# Substitutions in a nanobody against a maleylpyruvate isomerase family enzyme

The nanobody covers a largely helical surface of its target, a mycothiol-dependent enzyme of the maleylpyruvate isomerase family from Actinomycetota. These helices and their neighbouring loops present methionines, phenylalanines and other nonpolar residues alongside several charged ones. All structures and binding outcomes here are computed predictions, with no experiment behind them.

Target sequence: MNRADLQDAVADERMALADLLQTLTPEQLNTWSLCASWKVPAVAAHLTTLFNVSMPGMTVRIARNRFSFGRAVEQLTAELAQRPIEQIAEQLRANARNSKHPPTLPLAPLTDLIVHGEDIRRPLGLVREIPFERVSAAMEFVTGGRAVGFVPANRIRGLRFMATDGDGIWGSGQIVHGPALSLLLGALGRRVAFADLGGSVEVLSARLETKVARIA

Starting nanobody: QVQLVESGGGSVQAGGSLRLSCAASGYTDIIVYDGWFRQAPGKEREGVAALLRLGGSAYYADSVKGRFTVSLDNAKNTVYLQMNSLKPEDTALYYCAAVDAFFYPSFPEDDWHYWGQGTQVTVSA

Backbone model:
Amino acid sequence: MNRADLQDAVADERMALADLLQTLTPEQLNTWSLCASWKVPAVAAHLTTLFNVSMPGMTVRIARNRFSFGRAVEQLTAELAQRPIEQIAEQLRANARNSKHPPTLPLAPLTDLIVHGEDIRRPLGLVREIPFERVSAAMEFVTGGRAVGFVPANRIRGLRFMATDGDGIWGSGQIVHGPALSLLLGALGRRVAFADLGGSVEVLSARLETKVARIA
Amino acid sequence: QVQLVESGGGSVQAGGSLRLSCAASGYTDIIVYDGWFRQAPGKEREGVAALLRLGGSAYYADSVKGRFTVSLDNAKNTVYLQMNSLKPEDTALYYCAAVDAFFYPSFPEDDWHYWGQGTQVTVSA
């Protein structure tokens, strides 16, 4: 995926999510996401963090959270989630084409949007048709060895992911097969995706029952 | 992958100094934050210092502020912890750590992405 296609894909995913958020009922907004500690608005707010913190500001936050990166992210997300859902949605729209990304990780925003979009949609019984090339780019990212912050290396080591809905093979080893989106969610520990997967899916399931390696 | 290796630990009398080194290898261009942690016997691991590689902002635990300094040598891809005015309570196993992503949404408690094996610092009264 080239840079222009990536920017267009990120913009499309941000706009689609912003549109969705503005249609949700109070009951839907009070629903737990696939992220264990986050309701729907917190997941949406998390996707706005790139627009709301500087790198030096994040360093201070880490230090103030007992030098925990995870606690700093949780604190920031909780702060942003206090905003009205309409403001969160508007920030996604206003930044739809914003190309900001973590240093050296240009695929991180697209991957975040796809996965966290599903963290919202799946508990609500909602479906989005995501272009295969976007899911393929996210799979390349999470299996490519540079996405340690997104997926613990031990979760996917020794597995080959084979798409059934397009041309895509990622990783090496024991085969796990199914729709590319379900492969992505499964690799990232979302158990609801396992129902769509075949092959060595029990390897993924067993790895989730132990504590994730300390990099997760 | 990124691999971190600490060195420079040892024994010193109170009031002395040591410099710890953390040499990084592998895909080191992805490192955004470096950190130093320590764990004394029977205690929880605690943060000592954090460094943002870009721009060089550094932050310290209150217990070491003014005595410890973190720095980066980009050419050697090595992070240093200069420890001055050492006290017996600084006795611990010291670890370096690194973070390669800014916005990871679901960190477990022990959440820095890469860790060294540790180097012992012992400060005698």

The binder uses its three variable loops, CDR1 to CDR3, and some framework. In CDR1, Asp29 forms a salt bridge with target Arg146, while Tyr33 joins CDR2 along the target helix from Met55 to Ala63. CDR3 reaches target Phe69, Val148 and Phe150, among others. Each candidate is made from and compared with the reference, the best design so far, which is initially the starting nanobody. Substitutions always refer to the binder.

## Tyr33 to Leu, Pro108 to Leu, Asp111 to Asn

What follows from adding two leucines and removing a CDR3 charge?

Result: Computed binding goes down, and the reference stays. The pose shifts, and Leu33 lacks the tyrosine's hydrogen bond to the backbone of target Met55. Asn111 still touches target Phe69 but loses the aspartate's hydrogen bonds to Ser68 and the backbone of Phe69 and Gly70. These losses may outweigh the new contact between Leu108 and target Phe150.

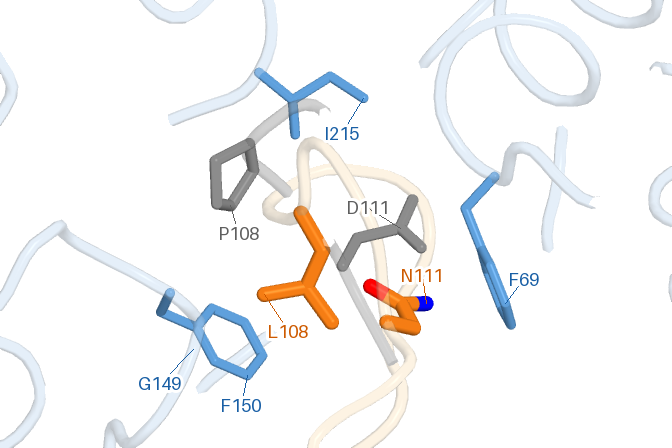
Asp111 to Asn and Pro108 to Leu near target Phe69 and Phe150, with the old binder laid onto the new pose, old side chains gray, new ones orange and target residues blue. Throughout, dashed lines are the polar contacts of just the one model drawn; the text follows the consensus of the predictions, so the two can differ.

## Tyr33 to Val, Tyr104 to His, Phe107 to Ile

How does the binder fare with three aromatic side chains made smaller?

Result: It underperforms in silico and is set aside. In a shifted pose, His104 hydrogen bonds to the backbone of target Gly149 and Phe150, and Ile107 meets target Phe69. Val33, however, only grazes target Thr59, where tyrosine lies broadly along the helix. No single substitution can be assigned the loss.

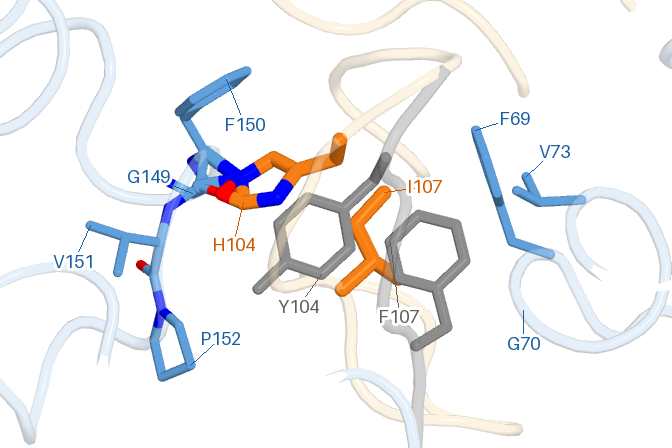
Tyr104 to His and Phe107 to Ile, with target Phe69, Gly149 and Phe150.

## Val99 to Leu, Phe102 to Tyr, Pro105 to Gly

What do a longer side chain, a hydroxyl and a freer backbone do in CDR3?

Result: Predicted binding is improved, and all three substitutions enter the reference. Leu99 keeps valine's contact with target Phe69. Residue 102 leaves target Met55 for Ala108, Asp112 and Phe150, and hydrogen bonds to that aspartate, a natural partner for a hydroxyl. Gly105 gives up proline's packing against target Trp38 and His46. Its flexibility may let the loop resettle, though the individual effects are not separated.

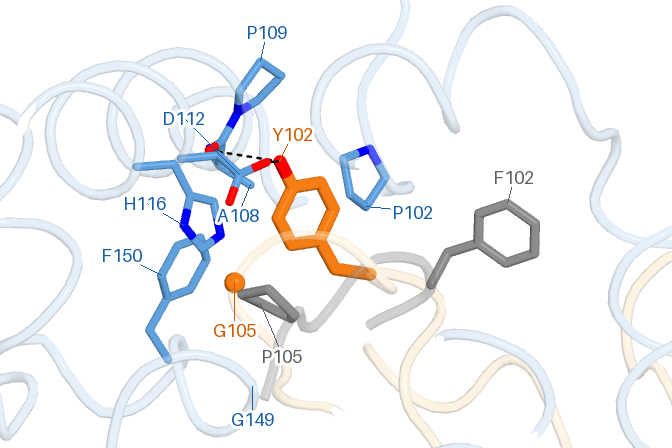
Phe102 to Tyr and Pro105 to Gly, with target Ala108, Asp112, His116 and Phe150.

## Phe103 to Gly, Pro108 to Ser

What happens when two CDR3 rings give way to small residues?

Result: The predicted effect is strongly negative, and neither substitution is kept. In the reference, Phe103 rests against target Met58 and Phe69, while Pro108 only brushes target Glu74. The candidate cannot be placed reliably on the target. Removing the phenyl ring from a nonpolar patch seems the likelier cause.

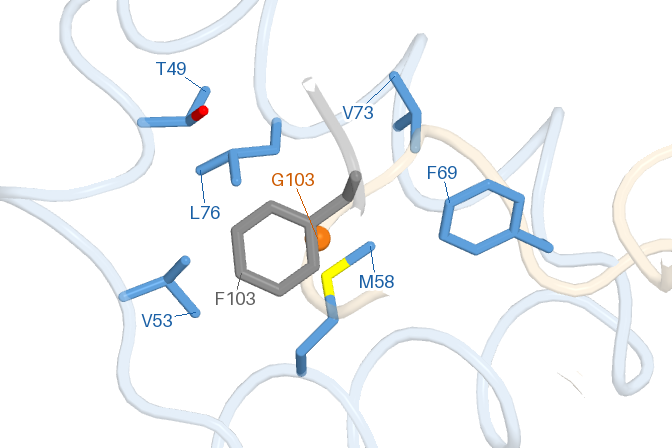
Phe103 to Gly, laid onto the earlier pose, with target Met58, Phe69 and Val73.

## Tyr102 to Phe, Tyr104 to Glu, Tyr114 to Arg

How does replacing three CDR3 tyrosines, two with charged residues, affect the prediction?

Result: The candidate comes out behind, so the reference holds. Lacking the hydroxyl, Phe102 loses the hydrogen bond to target Asp112 and lies against target Phe69. Arg114 keeps little of tyrosine's contact with target Val148. Glu104 gains a salt bridge to target Arg190, which apparently does not compensate.

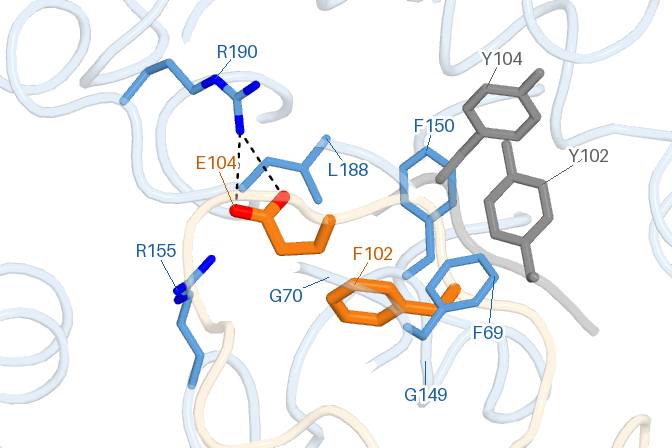
Tyr104 to Glu and Tyr102 to Phe near target Phe69, Phe150 and Arg190, with the old binder laid onto the new pose.

## Tyr102 to Lys, Trp112 to Phe

What is the effect of a positive charge and a smaller aromatic ring in CDR3?

Result: Computed binding goes down sharply, and the candidate is dropped. No dependable pose emerges. In the reference, binder Trp112 touches target Ile62 and hydrogen bonds to the backbone of target Phe67, a bond that a phenylalanine side chain cannot supply. Lys102 could in principle pair with target Asp112, but has no ring to lay against target Ala108 and Phe150. Either change could be responsible.

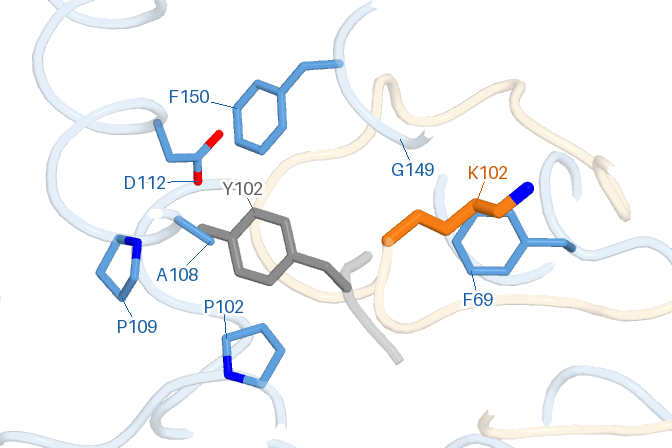
Tyr102 to Lys, laid onto the earlier pose, with target Ala108, Asp112 and Phe150.

## Val32 to Leu, Tyr33 to Gly, Phe103 to Lys

How do two neighbouring CDR1 substitutions fare alongside a lysine in CDR3?

Result: Predicted binding is greatly reduced, leaving the reference in place. With no trustworthy pose, only the old contacts offer clues: Val32 touches target Met55, and Tyr33 and Phe103 both meet target Met58. Losing both rings, and bringing a charge to this nonpolar surface, probably undermines the interface.

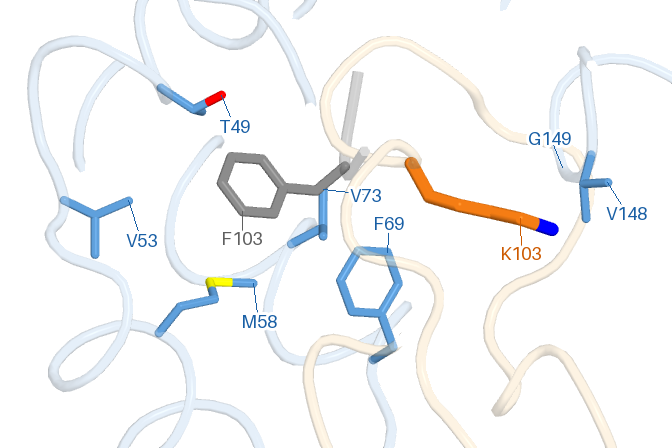
Phe103 to Lys, with target Val53, Met58 and Phe69.

## Asp29 to Arg, Gly105 to Tyr

What comes of reversing a CDR1 charge while adding bulk to CDR3?

Result: The pair underperforms in silico and is not carried forward. Arg29 loses the salt bridge to target Arg146, hydrogen bonding instead to the target backbone there and at Gly145. The pose shifts, and Tyr105 settles against target Pro102, Ala108, Asp112 and Phe150, while binder Tyr102 loses its contact with Phe150. The two tyrosines may be competing for one site.

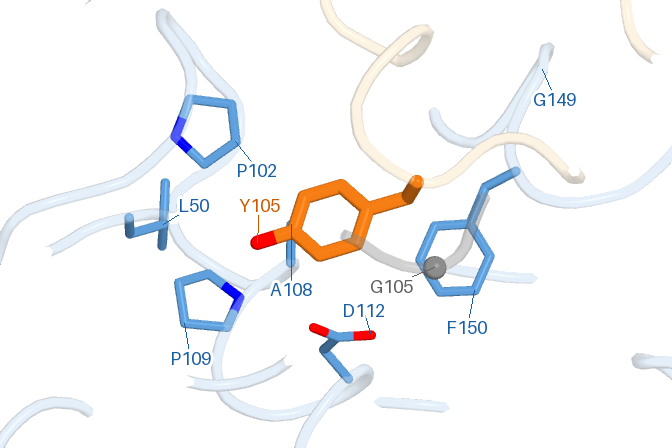
Gly105 to Tyr, with target Pro102, Ala108, Asp112 and Phe150.

## Ala50 to Pro, Tyr114 to Leu

Where do a proline in CDR2 and a leucine in CDR3 leave the candidate?

Result: It comes out far behind in the prediction, and the reference stays. Pro50 retains alanine's contact with target Phe67 and adds Thr59 and Ala63, but the pose shifts and Leu114 loses hold of target Val148. Proline may strain the binder's backbone, though the contacts alone do not explain so large a drop.

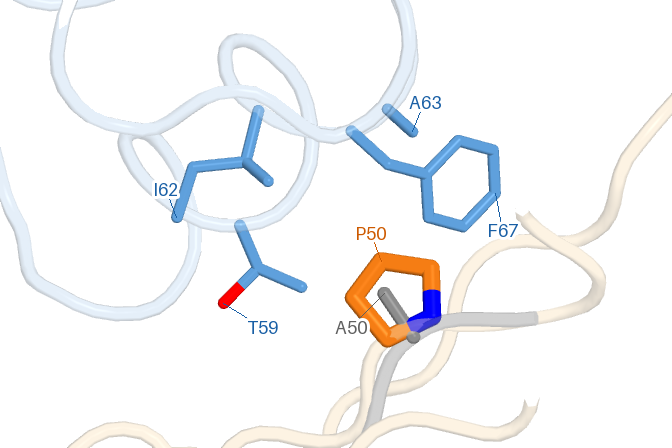
Ala50 to Pro, with target Thr59, Ala63 and Phe67.

## Asp29 to Glu, Tyr33 to Leu, Ala50 to Asp

What happens with a longer acid and a leucine in CDR1, plus a new acid in CDR2?

Result: Predicted binding is essentially unchanged, and the reference is retained. Glu29 lacks the salt bridge to target Arg146, Leu33 keeps only target Thr59 among the tyrosine's partners, and Asp50 still touches target Phe67. Neither the salt bridge nor the ring at position 33 appears indispensable, unless Asp50 offsets their loss in a way the contacts do not show.

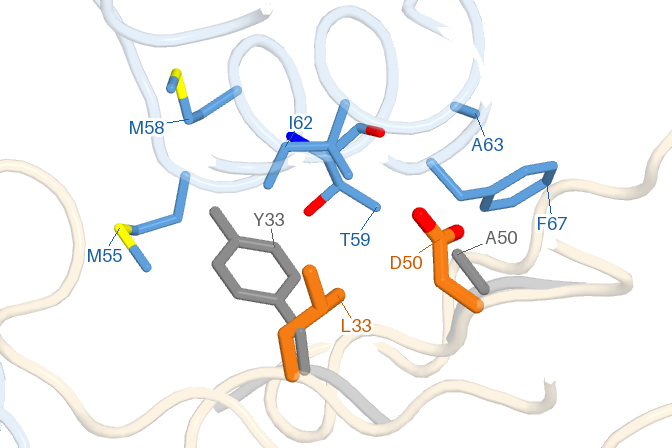
Tyr33 to Leu and Ala50 to Asp, with target Met55, Thr59, Ile62 and Phe67.

## Tyr27 to Phe, Tyr114 to Gly

How does the binder respond to losing a CDR1 hydroxyl and a CDR3 side chain?

Result: Computed binding holds about level, and neither substitution is adopted. Phe27 keeps target Gly145 but loses Arg146, and Gly114 no longer reaches target Val148. That valine contact therefore looks dispensable, which points to Pro50 as the likelier problem in the earlier candidate carrying Leu114.

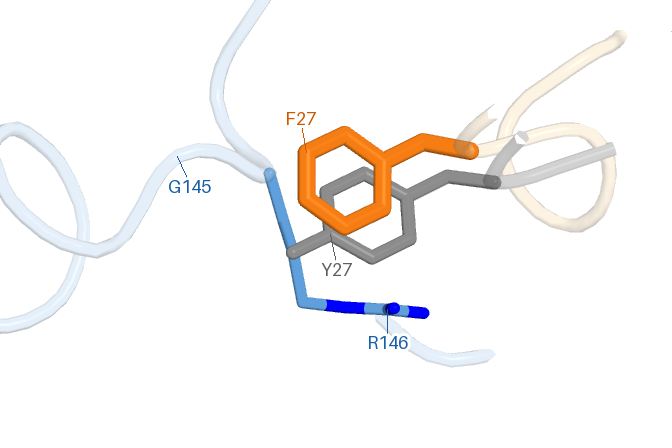
Tyr27 to Phe, with target Gly145 and Arg146.

## Tyr27 to Pro, Leu52 to Ile

What do a CDR1 proline and a differently branched CDR2 side chain do?

Result: The predicted effect is roughly neutral, so the reference stands. Pro27 makes no lasting contact with the target, suggesting that the tyrosine contributes little. Ile52 preserves leucine's packing against target Met55 and Pro56 and adds Thr59, as suits a similarly sized nonpolar residue.

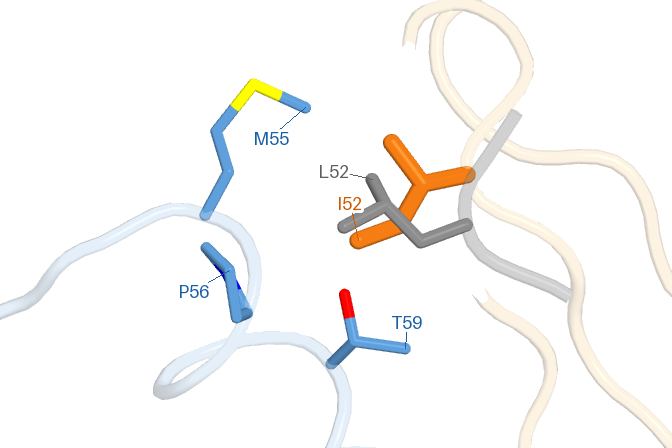
Leu52 to Ile, with target Met55, Pro56 and Thr59.

## Tyr33 to Gly, Phe103 to Val, Tyr104 to Gly

What follows when two glycines and a valine replace three aromatic residues?

Result: The candidate underperforms by a wide margin in silico and is discarded. Its position on the target is uncertain. Tyr104 only skims target His46 and Asp112 in the reference, but Tyr33 and Phe103 together cover target Met58, Thr59, Ile62 and Phe69. Valine may be too short to replace the phenyl ring, and the glycines may also loosen the loops.

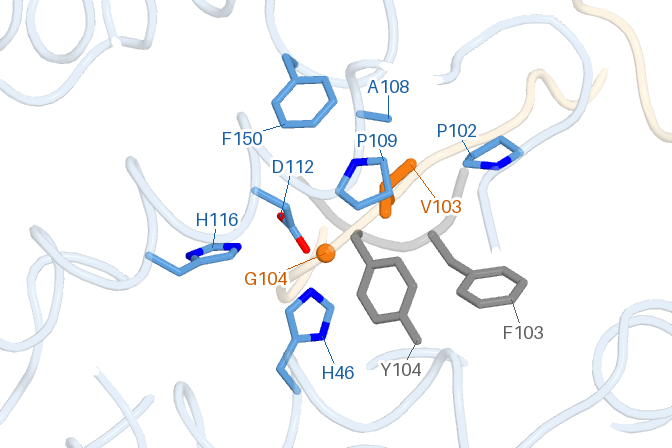
Phe103 to Val and Tyr104 to Gly, laid onto the earlier pose, with target His46, Asp112 and Phe150.

## Tyr27 to Gly, Tyr104 to Phe

How does the binder respond to losing a CDR1 side chain and a CDR3 hydroxyl?

Result: Computed binding goes up, and this candidate becomes the reference. Gly27 gives up target Gly145 and Arg146. Phe104 sits against target Asp112 and Phe150, whereas tyrosine makes only glancing contacts, and binder Asp111 gains hydrogen bonds to the backbone of target Phe69 and Gly70. The less polar ring may seat CDR3 better, although Gly27 could also contribute.

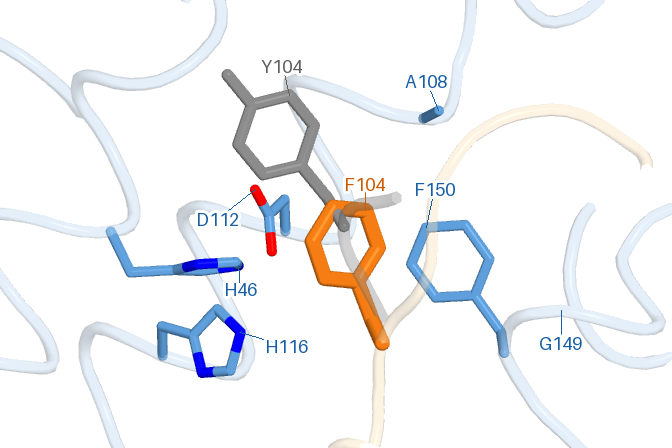
Tyr104 to Phe near target His46, Asp112 and Phe150, with the old binder laid onto the new pose.

## The final design and what the target wants

The best design overall comes out ahead of the start in the prediction, with a moderately confident interface. It carries Tyr27 to Gly, Val99 to Leu, Phe102 to Tyr, Tyr104 to Phe and Pro105 to Gly.

Final sequence: QVQLVESGGGSVQAGGSLRLSCAASGGTDIIVYDGWFRQAPGKEREGVAALLRLGGSAYYADSVKGRFTVSLDNAKNTVYLQMNSLKPEDTALYYCAALDAYFFGSFPEDDWHYWGQGTQVTVSA

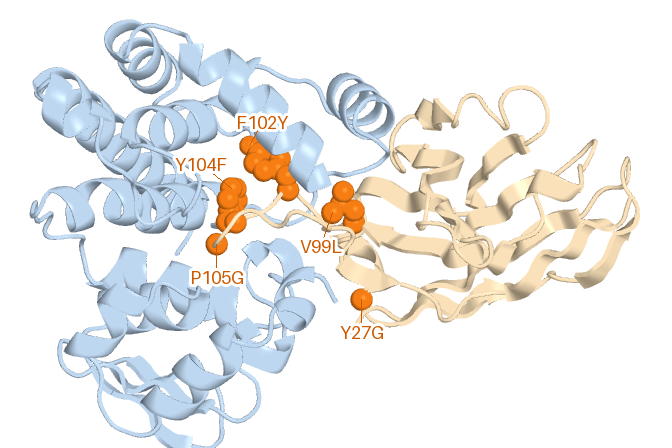
The whole final complex, with the target pale blue, the binder pale orange and side chains that differ from the start as orange spheres.

The predictions favor a CDR3 that covers the target's phenylalanines with nonpolar side chains: Leu99 and Phe103 against target Phe69, and Phe104 against target Phe150. Binder Asp111 and Trp112 add hydrogen bonds to the target backbone from Phe67 to Gly70, while binder Tyr33, Leu52 and Tyr59 line the adjacent helix. Tyrosine at binder position 102 and glycine at 105 also belong to the favored combination, although neither holds a steady contact in the final model.

Binder position 27 accepts varied side chains, and individual candidates tolerate glutamate at 29, leucine at 33, isoleucine at 52 and glycine at 114. The predictions disfavor candidates that replace binder Phe103, Asp111 or Trp112, put a charge at 102 or 104, add bulk at 105, or place proline at 50. Because substitutions always come in groups here, each of these preferences is an inference.